The target is a rubredoxin-like domain-containing protein from Bacteria candidate phyla.

Target sequence: MIKYECKGCGTLIYLEEEGEPSCPVCRMTMTELGECKKPAKIKKFICPECEHVFYMETGDYPYKCPFCDYTFPPTPKLQQEEKL

Starting nanobody, numbered sequentially along the chain: EVQLVESGGGLVQPGGSLRLSCAASGVTSSHNLMGWFRQAPGKGREFVATHLIYYLINRTNYADSVKGRFTISRDNAGNSVYLQMNSLRAEDTAVYYCLFMVLRYDGGGYAEDYWGQGTQVTVSS

Here is the predicted structure of the unmutated complex.
Amino acid sequence: MIKYECKGCGTLIYLEEEGEPSCPVCRMTMTELGECKKPAKIKKFICPECEHVFYMETGDYPYKCPFCDYTFPPTPKLQQEEKL
Amino acid sequence: EVQLVESGGGLVQPGGSLRLSCAASGVTSSHNLMGWFRQAPGKGREFVATHLIYYLINRTNYADSVKGRFTISRDNAGNSVYLQMNSLRAEDTAVYYCLFMVLRYDGGGYAEDYWGQGTQVTVSS
């Protein structure tokens, strides 16, 4: 996986392929930290509009899709989460 | 009309302390990021500290260079943010900018990002 960090709010995301994500919380440009092994405690998210896949650490929740303008619903229980 | 009023900057000796304040008016939001960025002469604007409130998320984040020395906080209403800066160093000299970012479901995210005009912090003996 490829690890990305938002220097504006500290949010981490992980991608299976390199991309140019925006922060799913604060929407700032994310910094690529490099390749990593799959972390133990992450959750998978799939954008219903653009179908891009991204992962966040357990306890974090997306506001916006990193790749389009889709806004995730306000609570994690309204999201279908796919376990890894 | 949204306004951000920054205060508390000034000249201080190394090892000293300052407390920055930023008050937001003309906007209300229960879900937002507030915080501080800084820009030293000839450099880009860099992250200092943020406090995110977004549903179950209540997170502070600090730049590595300020961890353990700076503390971000808010008032009870959440419309003012503070930065307590302790053990100040010459490299902390910069213009400090307040950020207020509103997270809305039905609005454009970037249209809700508000910046203060900046307050100068100078650390010199």

Every structure and binding outcome here is computed rather than measured.

Is L33->I, in CDR1, likely to make the binder stickier toward the target?

Result: No, likely less sticky. L33 rests against the target's C9, whereas the variant has no reliable pose. Isoleucine is just as hydrophobic but branches nearer the backbone, so shape probably matters here. The starting sequence remains the working design.

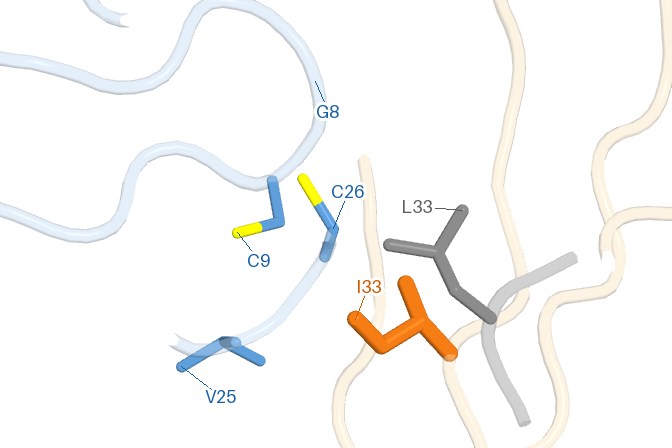
L33->I near target C9 and V25, with the old side chain gray, the new one orange and target residues blue. The close-ups each come from a single predicted structure, whose polar contacts are dashed; the text goes by what most predictions agree on, which may be fewer bonds.

Suppose someone swapped in I57->Y in CDR2 and Y110->V in CDR3. Would that be an upgrade for binding?

Result: No, a predicted downgrade, with the binder's placement uncertain. I57 lies against target D60 and Y61, where a tyrosine may be too bulky. Y110 has no steady contact, but either mutation could be responsible.

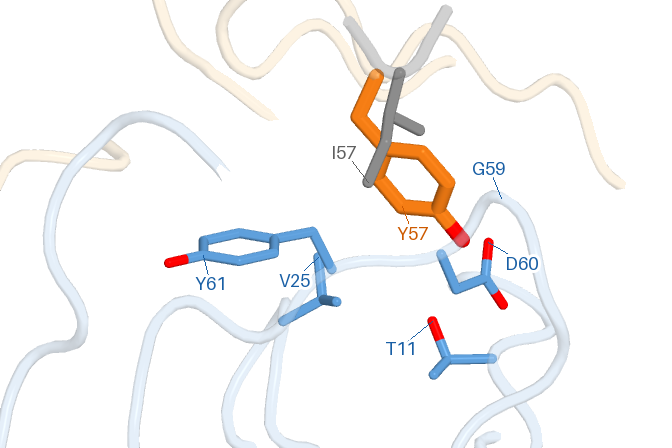
I57->Y overlaid on the earlier pose, near target D60 and Y61.

True or false: do T50->I and Y54->T, both in CDR2, make a weaker binder?

Result: True, it is predicted to weaken, and no clear complex emerges. T50 hydrogen-bonds to the backbone of target G8, which isoleucine's side chain cannot do. Threonine at 54, meanwhile, lacks the ring that covers target P62 and Y63.

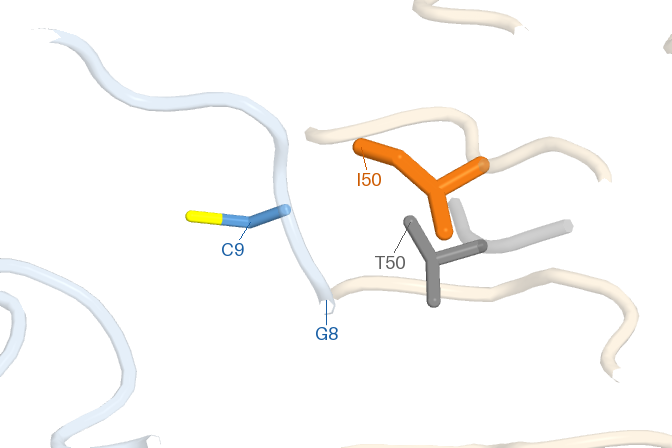
T50->I beside target G8 and C9.

How does the variant with Y55->R in CDR2 and L103->I in CDR3 compare with the working design in affinity?

Result: It is predicted to fall short, and its docking is doubtful. Y55 touches target P74, and L103 touches target Y63. One mutation adds charge and the other changes shape, so either might upset these nonpolar contacts.

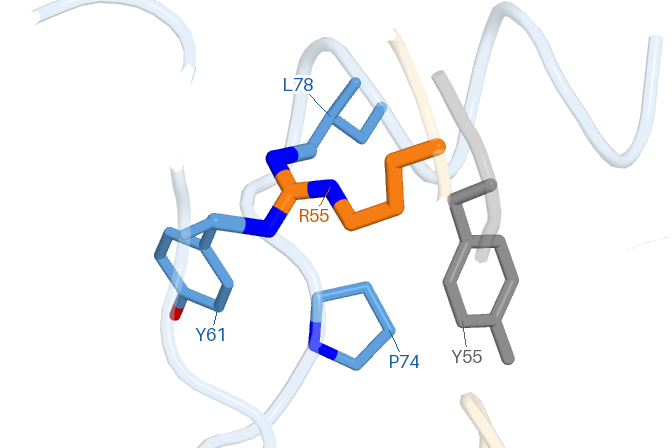
Y55->R near target Y61, P74 and L78.

What would you predict for target engagement after V102->Q and R104->M in CDR3?

Result: Probably weaker engagement, with no dependable pose. V102 has no steady contact, and R104 bonds to target Y63 through its own backbone, which methionine could also do. The contacts leave this loss unexplained.

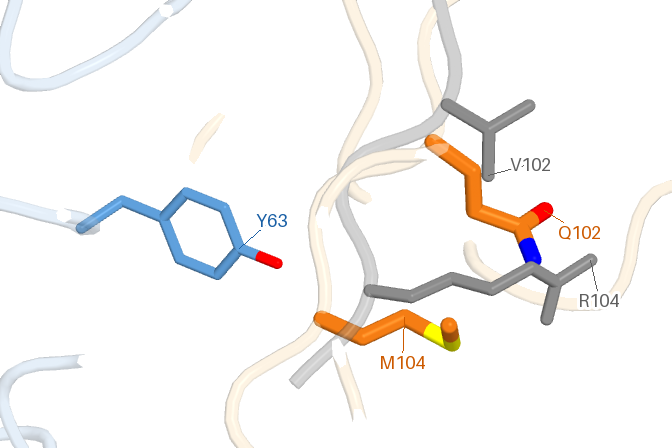
R104->M and V102->Q, with target Y63.

Are L52->W in CDR2 and M101->G in CDR3 likely to make the binder stickier?

Result: No, likely less sticky, and the binding mode is unresolved. L52 meets target V25, and M101 meets the neighboring target C26. Tryptophan may crowd this patch, while glycine leaves no side chain to cover it.

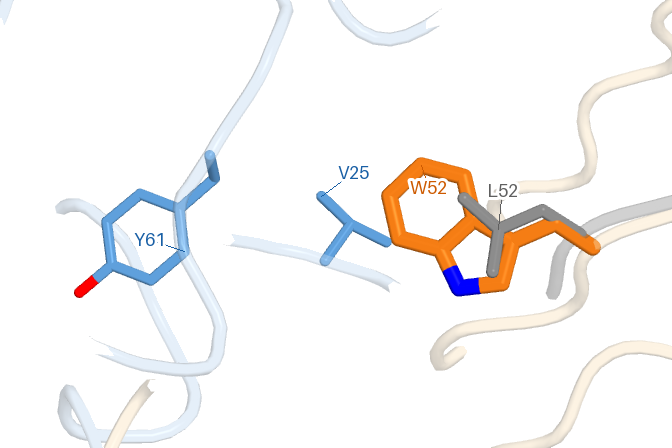
L52->W overlaid on the earlier pose, near target V25 and Y61.

Suppose someone swapped in Y54->R alone, in CDR2. Would that be an upgrade?

Result: No, a predicted downgrade without a convincing pose. Y54 hydrogen-bonds to the backbone of target P62 and packs against target P62 and Y63. Arginine can donate hydrogen bonds too, so the missing aromatic ring is a plausible cause, as with threonine earlier.

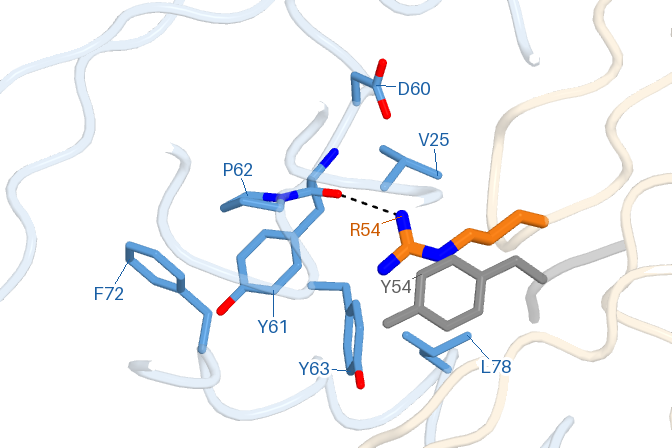
Y54->R among target V25, P62, Y63 and L78.

True or false: do Y55->I and R59->K, both in CDR2, weaken binding?

Result: True in the prediction, which cannot place the binder firmly. R59 hydrogen-bonds to target T11 and forms a salt bridge with target D60. Lysine keeps the charge but offers fewer bonding directions, while isoleucine removes the ring beside target P74. Either could matter.

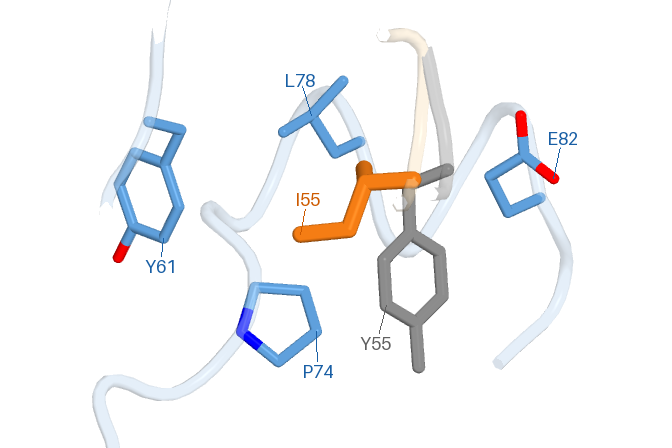
Y55->I near target Y61, P74 and L78.

How does the variant with M101->T and G109->S, both in CDR3, compare in affinity?

Result: It falls short in the model, with an uncertain pose. Threonine, like glycine, may be too short to reach target C26 as M101 does. G109 has no steady contact, though its flexibility could help shape the loop.

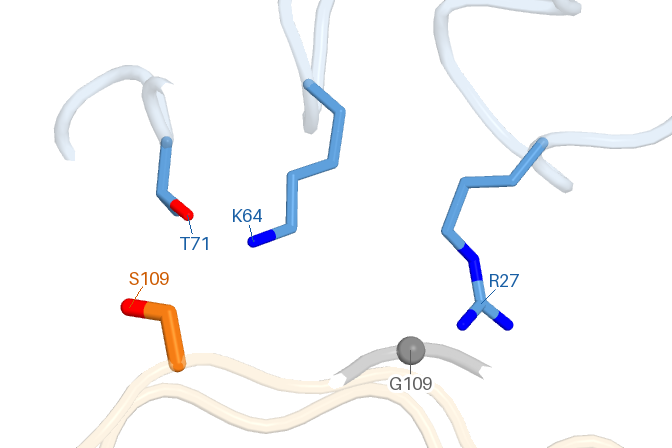
G109->S overlaid on the earlier pose, near target R27, K64 and T71.

What happens to target engagement with R59->N in CDR2 and Y105->F in CDR3?

Result: Probably weaker engagement, and no trustworthy complex. Neutral asparagine cannot preserve R59's salt bridge to target D60. Phenylalanine retains the ring that Y105 lays against target T71 and P74 and looks the milder change, though this step cannot separate them.

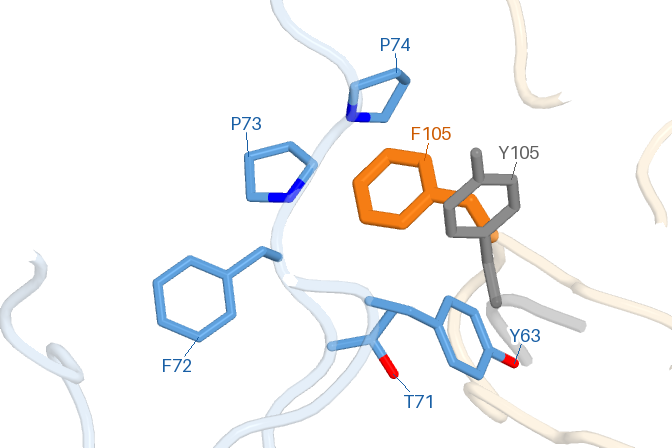
Y105->F near target Y63, T71 and P74.

Is R59->N likely to make the binder stickier when paired with Y105->K?

Result: No, likely less sticky, again without a settled pose. Lysine trades the ring at target T71 and P74 for a flexible, charged chain. Both pairs include R59->N, so they reveal little about position 105 itself.

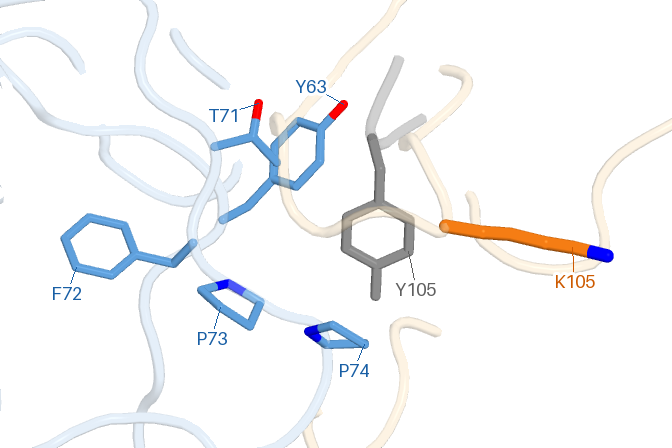
Y105->K overlaid on the earlier pose, near target Y63, T71 and P74.

Suppose someone swapped in L56->M in CDR2. Would that be an upgrade?

Result: No, more of a wash in the prediction. L56 has no steady contact, while methionine reaches L78 and E81 in the target's helical region. The added contact apparently buys little, and the mutation is not kept.

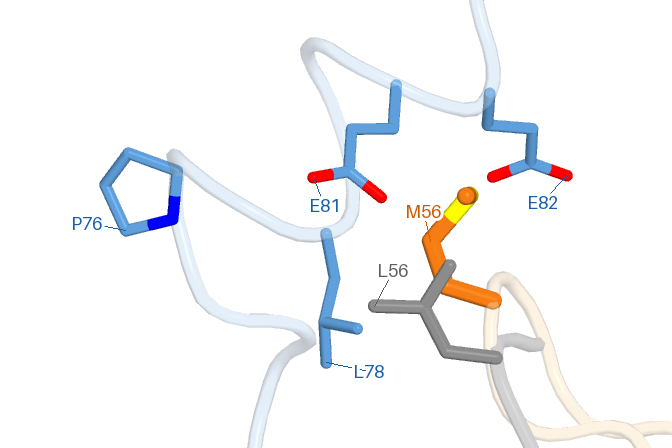
L56->M near target L78 and E81.

True or false: do T50->L in CDR2 and G109->S in CDR3 make a weaker binder?

Result: True, it is expected to weaken, and its position is unclear. Leucine lacks the hydroxyl for T50's bond to target G8. G109->S has also appeared in an unfavorable pair, so blame cannot be assigned.

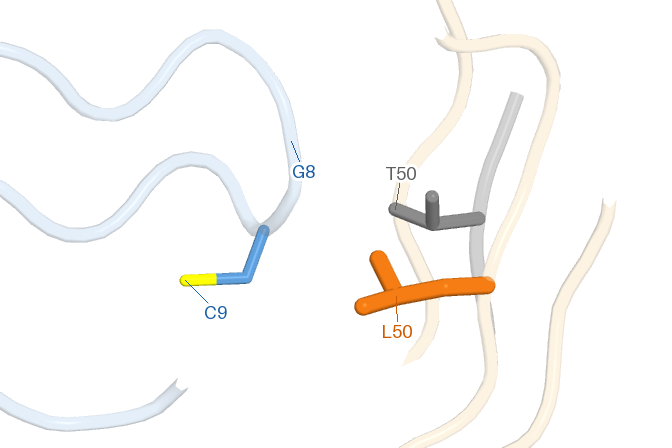
T50->L beside target G8 and C9.

How does the variant with T50->Y in CDR2 and R104->K in CDR3 compare in affinity?

Result: It is predicted to fall short, with no secure docking. Tyrosine has a hydroxyl, but probably holds it too far out to bond with target G8. Lysine keeps R104's charge and could keep its backbone bond to target Y63, casting more suspicion on position 50.

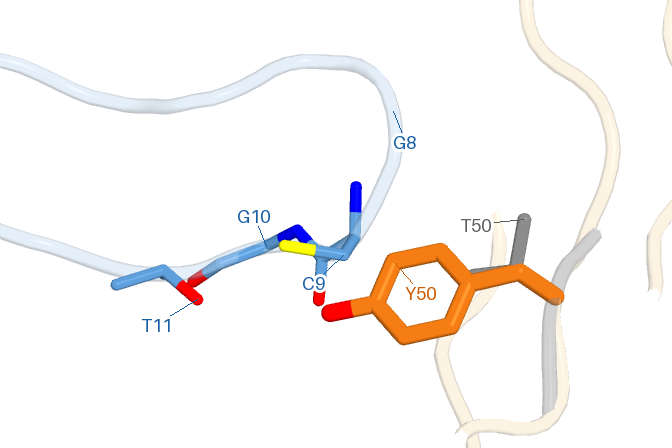
T50->Y overlaid on the earlier pose, near target G8 and C9.

What would you predict for target engagement after L103->H and A111->L in CDR3?

Result: Probably far stronger engagement. H103 keeps L103's contact with target Y63, packs against target V25 and hydrogen-bonds to that valine's backbone. Where A111 has no steady contact, L111 reaches target C26, R27 and Y63. A polar ring and a longer hydrophobic chain seem to fill out this patch, though neither is tested alone.

Elsewhere, binder Y54 trades target Y63 for L78, and binder Y55 gains target G59 and D60. The predicted gain comes despite losing two salt bridges, from binder R59 to target D60 and from binder D113 to target R27. This variant becomes the working design.

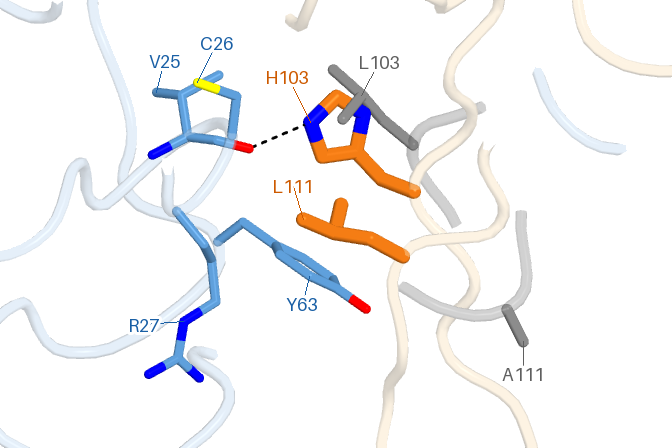
L103->H and A111->L near target V25, C26, R27 and Y63, with the earlier binder overlaid on the variant's pose.

Are Y55->M in CDR2 and G108->T in CDR3 likely to make the binder stickier?

Result: No, likely far less sticky. Y55 now spans target G59, D60, Y61, T75 and L78, whereas methionine touches only target Y61 and P74. G108's backbone bond to target T71 also disappears, perhaps because threonine restricts the loop. Binder R59 regains its salt bridge, but that does not rescue the pair.

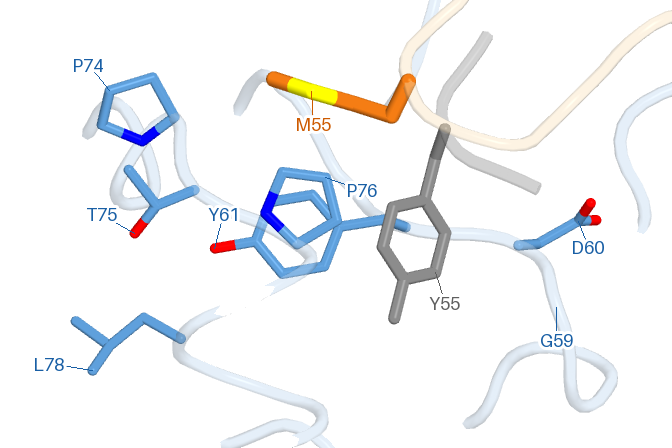
Y55->M near target G59, D60, Y61, P74 and L78.

Suppose someone swapped in L56->N in CDR2. Would that be an upgrade?

Result: Yes, a predicted upgrade. In the working design L56 touches target G59 and K77, and asparagine keeps only the latter. The new bonds appear in CDR1, where S29 and the backbones of S30 and H31 hydrogen-bond to target E82. A smaller, polar residue may let the binder settle against the helical region, although the local contacts do not establish this. The mutation joins the working design.

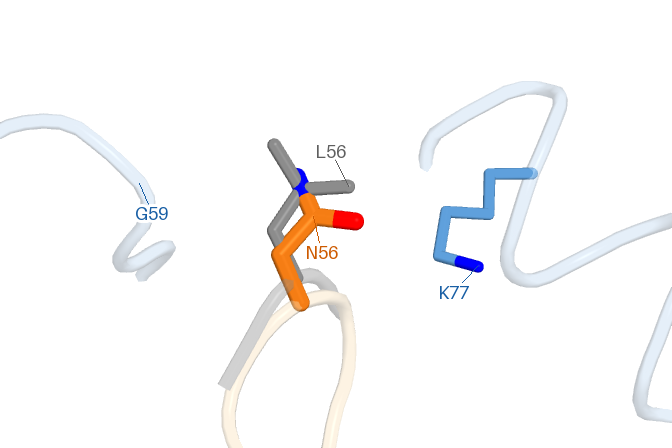
L56->N beside target G59 and K77.

True or false: do S29->V in CDR1 and L111->P in CDR3 weaken binding?

Result: True, it is predicted to become far weaker. Valine still touches target E82 but cannot make serine's hydrogen bond. Proline loses L111's hold on target C26, R27 and Y63 and may distort the loop, since binder G108 also releases target T71. New bonds from binder Y54 to the target backbone do not compensate, and neither mutation is kept.

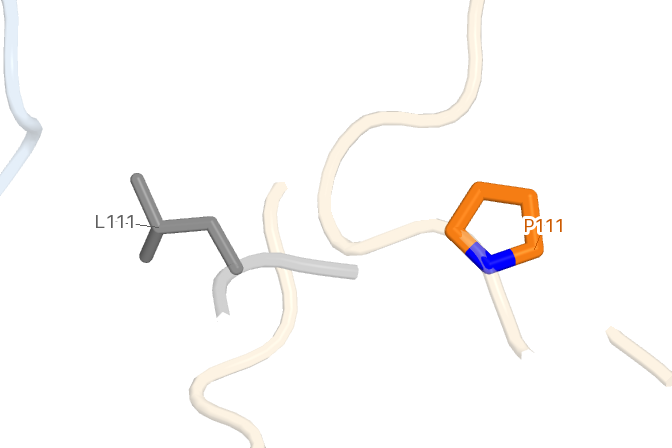
L111->P, with the earlier binder overlaid on the variant's pose and no target residue close enough to draw.

The best design carries L56->N, L103->H and A111->L. It is predicted to bind far better than the start, with a confidently modelled interface.

Final sequence: EVQLVESGGGLVQPGGSLRLSCAASGVTSSHNLMGWFRQAPGKGREFVATHLIYYNINRTNYADSVKGRFTISRDNAGNSVYLQMNSLRAEDTAVYYCLFMVHRYDGGGYLEDYWGQGTQVTVSS

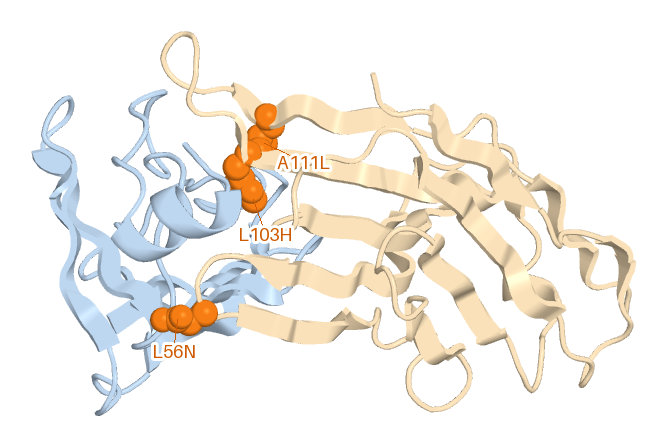
The final complex, with the target pale blue, the binder pale orange and the changed side chains as orange spheres.

What does this target want from a binder? The predictions favor covering target V25, C26, R27 and Y63 with histidine at binder position 103 and leucine at 111, supported by hydrophobic L52 and M101. They favor tyrosines at binder positions 54 and 55, which reach target L78, and a small, polar residue at 56. Target E82 takes hydrogen bonds from the binder's S29, S30 and H31. Along the target's G8 to T11 stretch, the binder's L33, compact hydroxyl-bearing T50 and hydrogen-bonding R59 are worth retaining.

The predictions most directly disfavor isoleucine at binder position 33 and arginine at 54. With less certainty, since these mutations come in pairs, they discourage enlarging T50, shortening M101, removing the ring at 55, replacing G108 or G109, and putting proline at 111. Close packing and well-placed hydrogen bonds appear to matter more here than keeping salt bridges.